# Substitutions in a minibinder against a peptidase C-terminal domain protein

A tyrosine in a loop between two β-strands marked one end of the binding site on the target, a peptidase C-terminal archaeal/bacterial domain-containing protein from Cystobacterineae. All structures and changes in binding described here were computed from modelled interfaces, and none was measured.

Target sequence: MDIPAGRTQLRVHVTGAFQDTELRVKRGAVPTLTETRCAYGYSSQSMDCVVSAPAAGTWYVLLTGKYRGVTLTGMDQLTQAASGIEPILNGSRTRVPSGTGSHYYVVSVPDGAKSLQVSTVGIPKSTSGATNLYVRRGDAPVSTYDCASTISGSDDSCAFTNPQAGLWYIDAYGTSYNDIELRVLHE

Starting minibinder, 67 residues: KKRRVFSMYTFKINEDGEIKPVEAVLVEIDEDGSVRYKNEPIDNATLKKLGDGVFLLIIKLKDEDDD

Computed backbone of the complex, before any changes:
């Protein structure tokens, strides 16, 4: 394989009000309207496009349709993120890999945010097993945390009012779980 | 040697179709494992309005050794 070693993903996330809105992503040229969309939004609060192992170069993301007051976030993640911490976008819903142990995530919280909500949800709840949720600002919540939610089952949450700006780290931990969705929102 | 973990680039499009950059965040890890983040101007991503309801985000992804 001759592509440069580097990023594990390129992610484009859009939040806001949509009506028949489409995202297309292409390397090297602007996507045409006949190319396959990677996301479609109708009355949705978010759209998410993920490209695995994106090659270096110029990437073109085309947003078309009707929308009001949207937020568009692009994110690239480097291969050395083998530190085991996965960066995630605001408003994302991320499938936690099934299994055992911890999966770590990080999200950026801007100055002036009024709230930060972090939650795990079983989908479906009856078969998802049990998780614990730990959240910490500034460092991974390995030995200490700013919030722990250890409620029985797959659903847990942490909420913060007027969260300090910076990087917030999340640990989704359990001994046997599947079909868990991690949700992160700061406002 | 610093290793970049991720970059994040956020833009808002208001109801009038005006584009405002909101933040760019670069996350770095030093050789000792220290983690830092930097707010910096968005210079590798540009959002353009091409028409009513049509926007183009252009993202330049550098090779990992091009810092």
């Amino acid at each position: 394989m001759d592509i440069p070693a580097g990023r594990t993903q390129l992610r484009v996330h859009v939040t806001g009000a949509f009506q028949d809105t489409e995202l297309r992503v292409k390397r090297g040229a602007v996507p045409t309207l006949t190319e396959t969309r990677c996301a479609y939004g109708y009355s949705s609060q978010s759209m998410d496009c993920v490209v695995s192992a994106p090659a270096a170069g110029t990437w073109y993301v085309l947003l078309t349709g009707k929308y009001r007051g949207v937020t568009l976030t692009g994110m690239d993640q480097l291969t050395q993120a083998a530190s085991g911490i996965e960066p995630i976008l605001n408003g994302s819903r991320t499938r936690v890999p099934s299994g055992t142990g911890s999966h770590y995530y990080v999200v950026s919280v801007p100055d002036g945010a009024k709230s930060l909500q972090v939650s795990t949800v079983g989908i479906p709840k009856s078969t998802s097993g049990a998780t614990n949720l730990y959240v910490r600002r500034g460092d991974a919540p390995v030995s200490t945390y700013d919030c722990a939610s250890t409620i029985s089952g797959s659903d847990d949450s942490c909420a913060f009012t007027n969260p300090q700006a910076g990087l917030w780290y999340i640990d989704a931990y359990g001994t046997s779980y599947n079909d868990i969705e991690l949700r992160v929102l700061h406002e | 040697k610093k290793r970049r973990v991720f970059s994040m680039y956020t833009f808002k499009i208001n109801e009038d179709g005006e584009i405002k950059p909101v933040e760019a965040v670069l996350v770095e890890i030093d050789e000792d494992g220290s983690v830092r983040y930097k707010n910096e101007p968005i210079d590798n991503a540009t959002l353009k309005k091409l028409g009513d309801g049509v926007f183009l985000l252009i993202i330049k992804l550098k090779d990992e050794d091009d810092d």

The tyrosine, target Y67, lay between the segments that paired with the binder's backbone. Binder strand 1 ran along target V70 to L78, and strand 5 along target G57 to L63. Strands 2 and 3 met a separate patch around target S108, L167 and Y169. Each variant was compared with the template, the best design at that point.

## 1. R4K/F11Y/I59P

R4K/F11Y/I59P ranked far worse than the starting design. Binder R4 had rested against target L78, while F11 and I59 had formed backbone hydrogen bonds with target L72 and W59, respectively. The variant could not be placed reliably. Proline lacks the amide hydrogen used in strand pairing, making I59P the likeliest cause, although it was not tested alone.

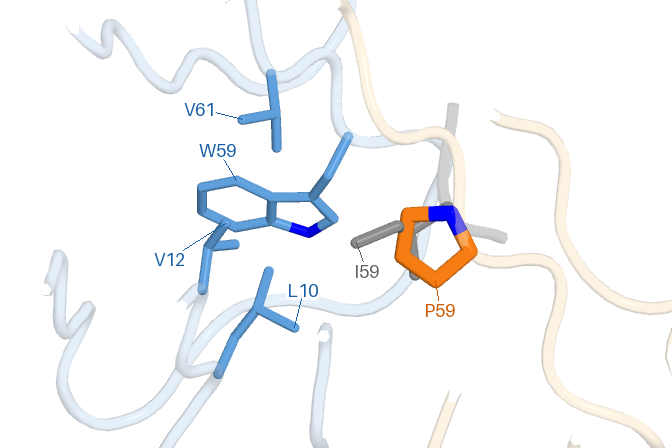
I59P, laid onto the template's pose near target L10, V12, W59 and V61, with the old side chain gray, the new one orange and target residues blue. Throughout, dashed lines are the polar contacts of just the one model drawn; the text counts only contacts that most of the models share.

## 2. E23Q/Y37E/K62E

Predicted affinity rose with E23Q/Y37E/K62E, which became the template. Binder E23 had only grazed target S108 and P110, whereas the neutral Q23 packed against both and hydrogen-bonded to S108. Binder E37 kept the tyrosine's contacts with target G166 and L167 and added a hydrogen bond to the L167 backbone. Position 62 retained its backbone bond to target R7. The added hydrogen bonds plausibly explained the gain.

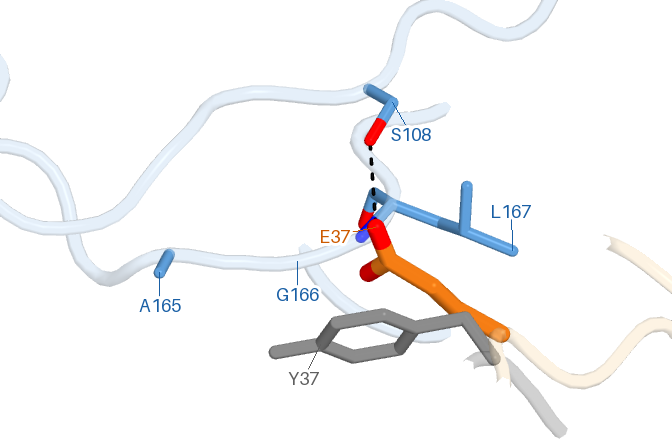
Y37E beside target S108, A165, G166 and L167.

## 3. Y9N/V35L/E37D

Y9N/V35L/E37D left the ranking essentially unchanged and was not kept. Binder N9 preserved backbone pairing with target G74 but lost the tyrosine's packing there and its hydrogen bond to target D76. The shorter D37 lost the bond to target L167, while L35 reached target I85 as well as Y169. Gains and losses may have cancelled.

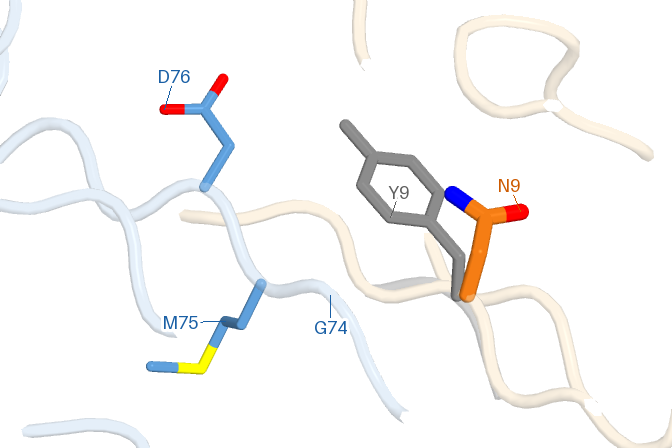
Y9N beside target G74, M75 and D76.

## 4. G53A/D65E

With G53A/D65E, predicted affinity fell sharply, and no dependable complex emerged. Binder G53 had made a backbone hydrogen bond with target G65, whereas D65 of the binder had no stable contact. This pointed to G53A: the loop may need a conformation that favors glycine, or may lack room for a methyl group.

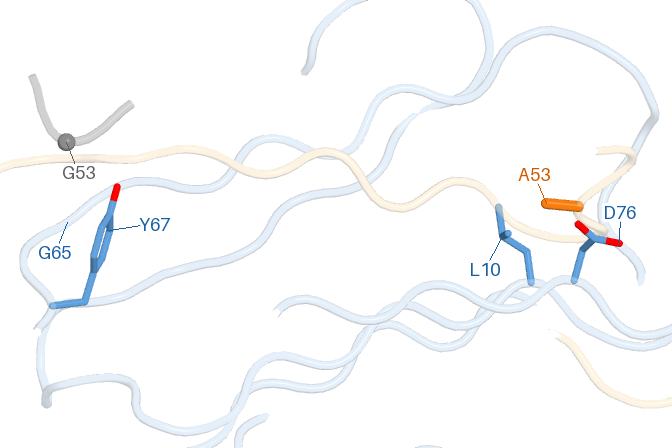
G53A, laid onto the template's pose, with target L10, G65, Y67 and D76.

## 5. V5L/V35L/E64H

V5L/V35L/E64H ranked better and was carried forward. Binder L5 kept its backbone bond to target L78 and gained contacts with target T79 and S83. Binder L35 touched target I85 and V106 in addition to Y169. At position 64, histidine gave up the glutamate's contact with target L78, and binder E37 lost its bond to the target L167 backbone. The longer reach of the leucines probably outweighed these losses, though neither could be credited separately.

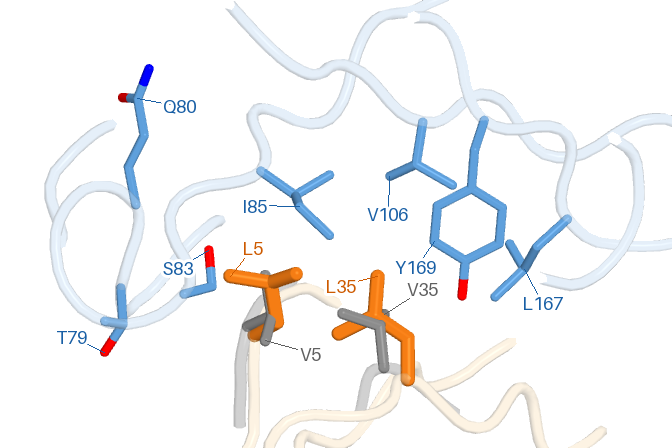
V5L and V35L among target T79, S83, I85, V106 and Y169.

## 6. L35K/I59L/H64E

Predicted affinity fell with L35K/I59L/H64E, so the template stood. Binder L35 had lain against target I85, V106 and Y169, but lysine only brushed S83 and I85. Binder L59 reproduced the isoleucine's contacts with target L10 and W59, and E64 returned to target L78. Lost hydrophobic packing at position 35 may have contributed, as may the loss of a hydrogen bond between binder E37 and target S108.

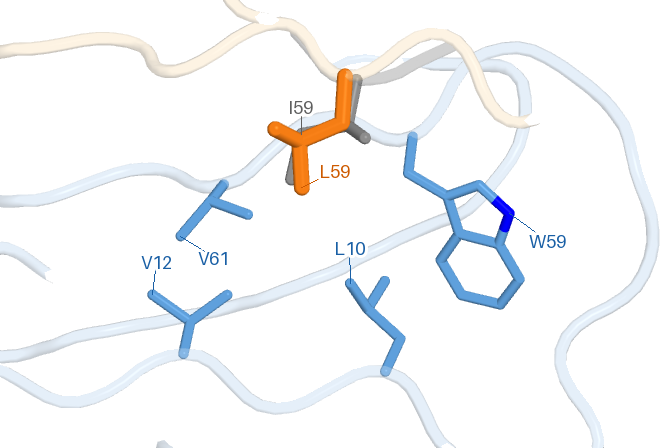
I59L beside target L10, V12, W59 and V61.

## 7. R4K/E15Q/D67N

R4K/E15Q/D67N ranked about level with the template and was set aside. Binder K4 added a backbone bond to target T79 but, like arginine, placed a positive charge near target R7. Binder Q15 lay against target R68 as glutamate had, suggesting that a negative charge was dispensable there. The binder's last residue lost only a marginal contact with target A5.

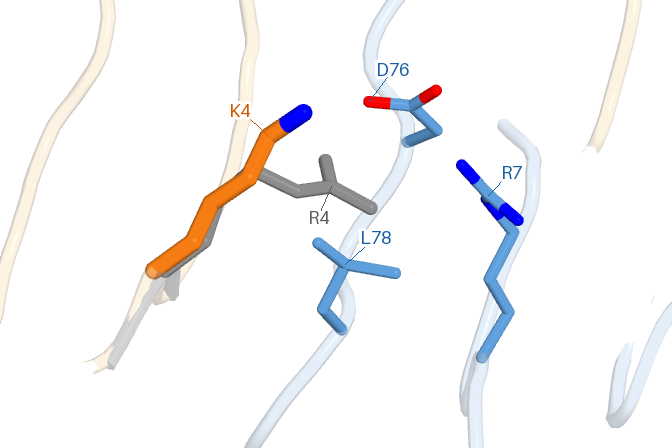
R4K near target R7, D76 and L78.

## 8. F11L/E37F/L56F

F11L/E37F/L56F ranked far worse, and its binding geometry was uncertain. In the template, binder F11 paired with target L72, E37 hydrogen-bonded to target S108, and L56 sat against target V30, Y60 and L62. Phenylalanine cannot make a side-chain hydrogen bond like that of E37 and might have crowded position 56, but the cause remained unresolved.

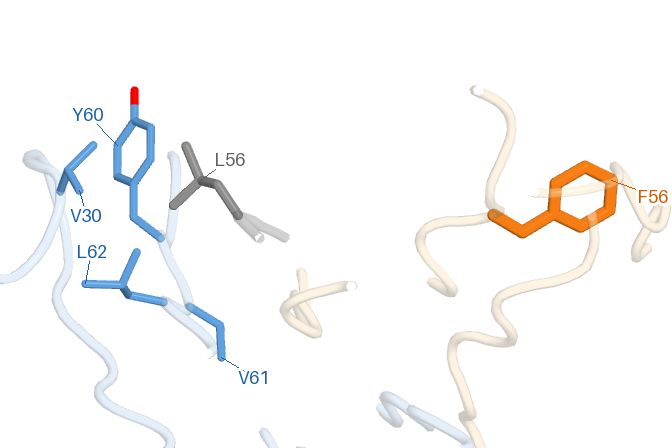
L56F, laid onto the template's pose, with target V30, Y60, V61 and L62.

## 9. I13E/Q23N/L47F

A large fall in predicted affinity followed I13E/Q23N/L47F. Binder E13 stayed paired with target V70 but exchanged packing against target Y67 for G69. Binder N23 hydrogen-bonded to target S108, and F47 kept the contact with target L72. Binder T10 and E15 lost their contacts with target T73 and R68, respectively. A charge in the nonpolar setting of position 13 may have unsettled this end of strand 1.

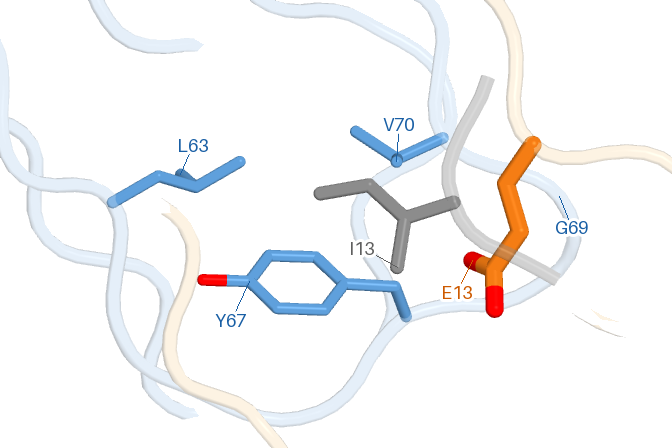
I13E beside target L63, Y67, G69 and V70.

## 10. F55L/I59L

F55L/I59L ranked better and became the template. Binder L55 retained the phenylalanine's contacts with target L63 and Y67 and added a backbone hydrogen bond to Y67. Binder L59 remained paired with target W59 but no longer packed against target L10. Farther away, binder L5 gained packing against target L78, I85 and P87, while R4, Y9 and L47 of the binder lost some. The smaller side chain at position 55 may have let the binder settle differently, although its effect was not isolated.

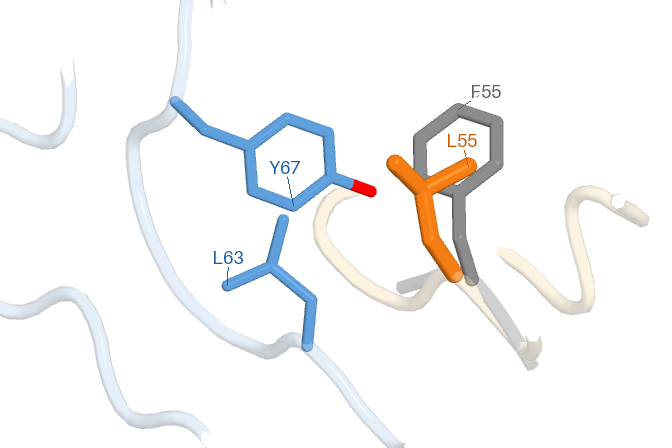
F55L against target L63 and Y67.

## 11. I29V/L35K/L55Y

Predicted affinity held roughly steady with I29V/L35K/L55Y, and the template was retained. Binder Y55 still touched target Y67 but lost the backbone bond to it and the packing against target L63. Binder K35 kept target Y169 while losing V106 and L167, and V29 shed only faint contacts. Packing regained by binder L47 and L56 may have compensated. Leucine was evidently not essential at position 35 or 55.

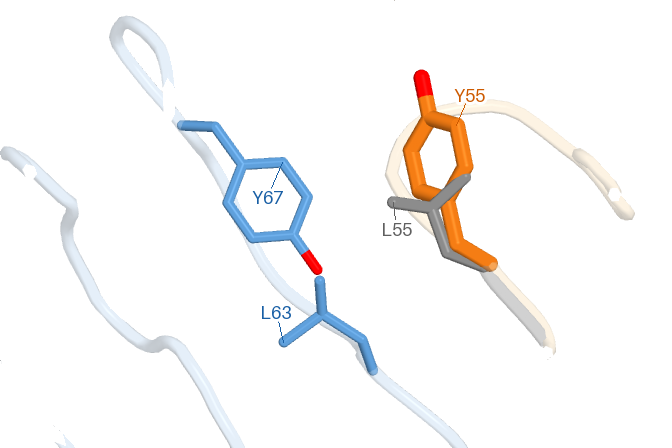
L55Y against target L63 and Y67.

## 12. I13L/I29S/L55F

I13L/I29S/L55F ranked far below the template. Binder L13 shifted its packing from target V70 to Y67 and lost a backbone bond to target G69. Binder F55 lost the bond to Y67, and L5 lost its packing against target L78, I85 and P87. Position 29 had scarcely met the target, so any effect of serine may have acted through the binder's fold. The substitutions' shares could not be separated.

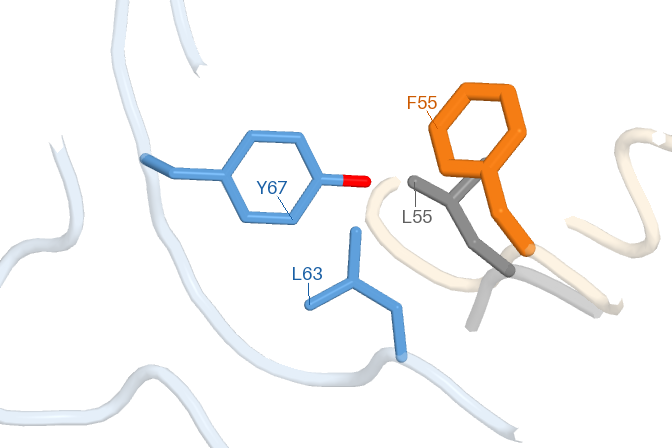
L55F against target L63 and Y67.

## 13. F6Q/S7E/E15V

F6Q/S7E/E15V caused a steep fall in predicted affinity and gave no trustworthy pose. Binder F6 had nestled against target M75, Q77 and P87, S7 had paired with target D76, and E15 had touched target R68. Replacing the ring with a polar amide probably cost packing, and E7 may have been repelled by D76.

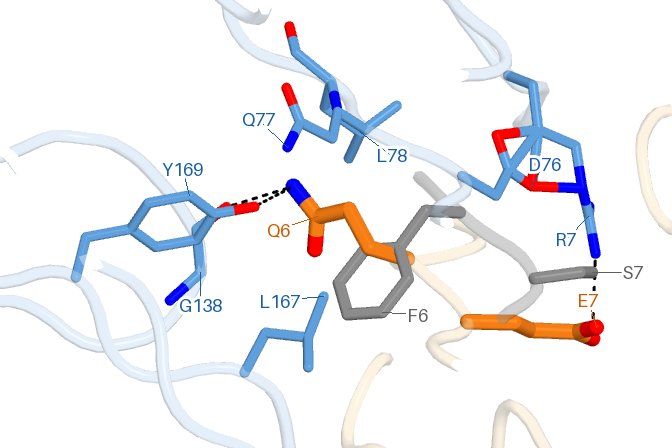
F6Q and S7E with target R7, D76, Q77, L78, L167 and Y169.

## 14. V25T/L56K/I58P

V25T/L56K/I58P ranked far worse, with no reliable placement on the target. Binder V25 had only skimmed target S108, but L56 and I58 had both covered target Y60, with L56 also reaching V30. Proline probably distorted strand 5, and lysine would have brought a charge to a hydrophobic surface.

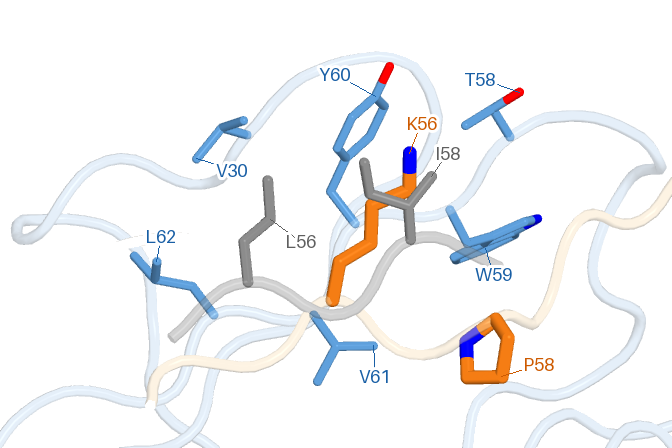
L56K and I58P, laid onto the template's pose, with target V30, W59, Y60 and L62.

## 15. F11L/L35K/D63E

Predicted affinity fell greatly with F11L/L35K/D63E. Binder L11 kept its backbone bond to target L72, and E63 packed against target A56. Binder K35 lost the leucine's contacts with target V106, L167 and Y169, and L5 again lost its packing. Because L35K had been tolerated in variant 11, it was an incomplete explanation. Every variant replacing F11 ranked far worse, suggesting a role for the ring that its target contacts did not reveal.

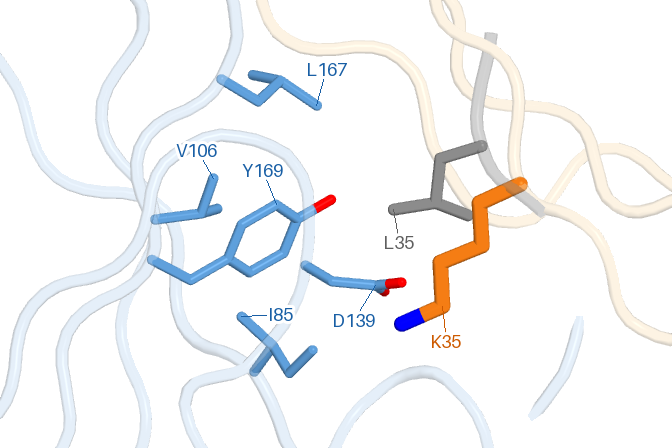
L35K near target I85, V106, D139, L167 and Y169.

## The final design

Variant 10 was the best overall and ranked far better than the start. It carried V5L/E23Q/V35L/Y37E/F55L/I59L/K62E/E64H, and its interface was predicted with confidence.

Final sequence: KKRRLFSMYTFKINEDGEIKPVQAVLVEIDEDGSLREKNEPIDNATLKKLGDGVLLLILKLEDHDDD

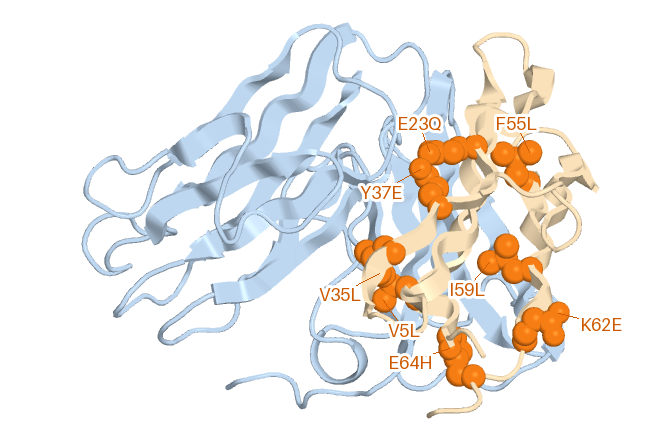
The final complex, with the target pale blue, the binder pale orange and side chains that differ from the start as orange spheres.

## What the predictions favored

The predictions favored a binder whose strands 1 and 5 paired with the target's backbone and added hydrophobic packing. On strand 1, this meant leucine at position 5 near target I85 and P87, phenylalanine at 6 and 11, and isoleucine at 13 against target V70. Along strand 5, it meant glycine at 53 in the preceding loop and aliphatic residues from 55 to 59, with L55 against target L63 and Y67. At the separate patch, the best design had leucine at 35 and hydrogen-bonding side chains at 23 and 37 facing target S108. Positions 4, 15 and 67 of the binder tolerated conservative changes.

Since substitutions always came in groups, individual preferences remained inferences. The predictions argued against proline in strand 5, replacing binder G53, F11 or I13, and placing polar or charged side chains at binder positions 6 and 56.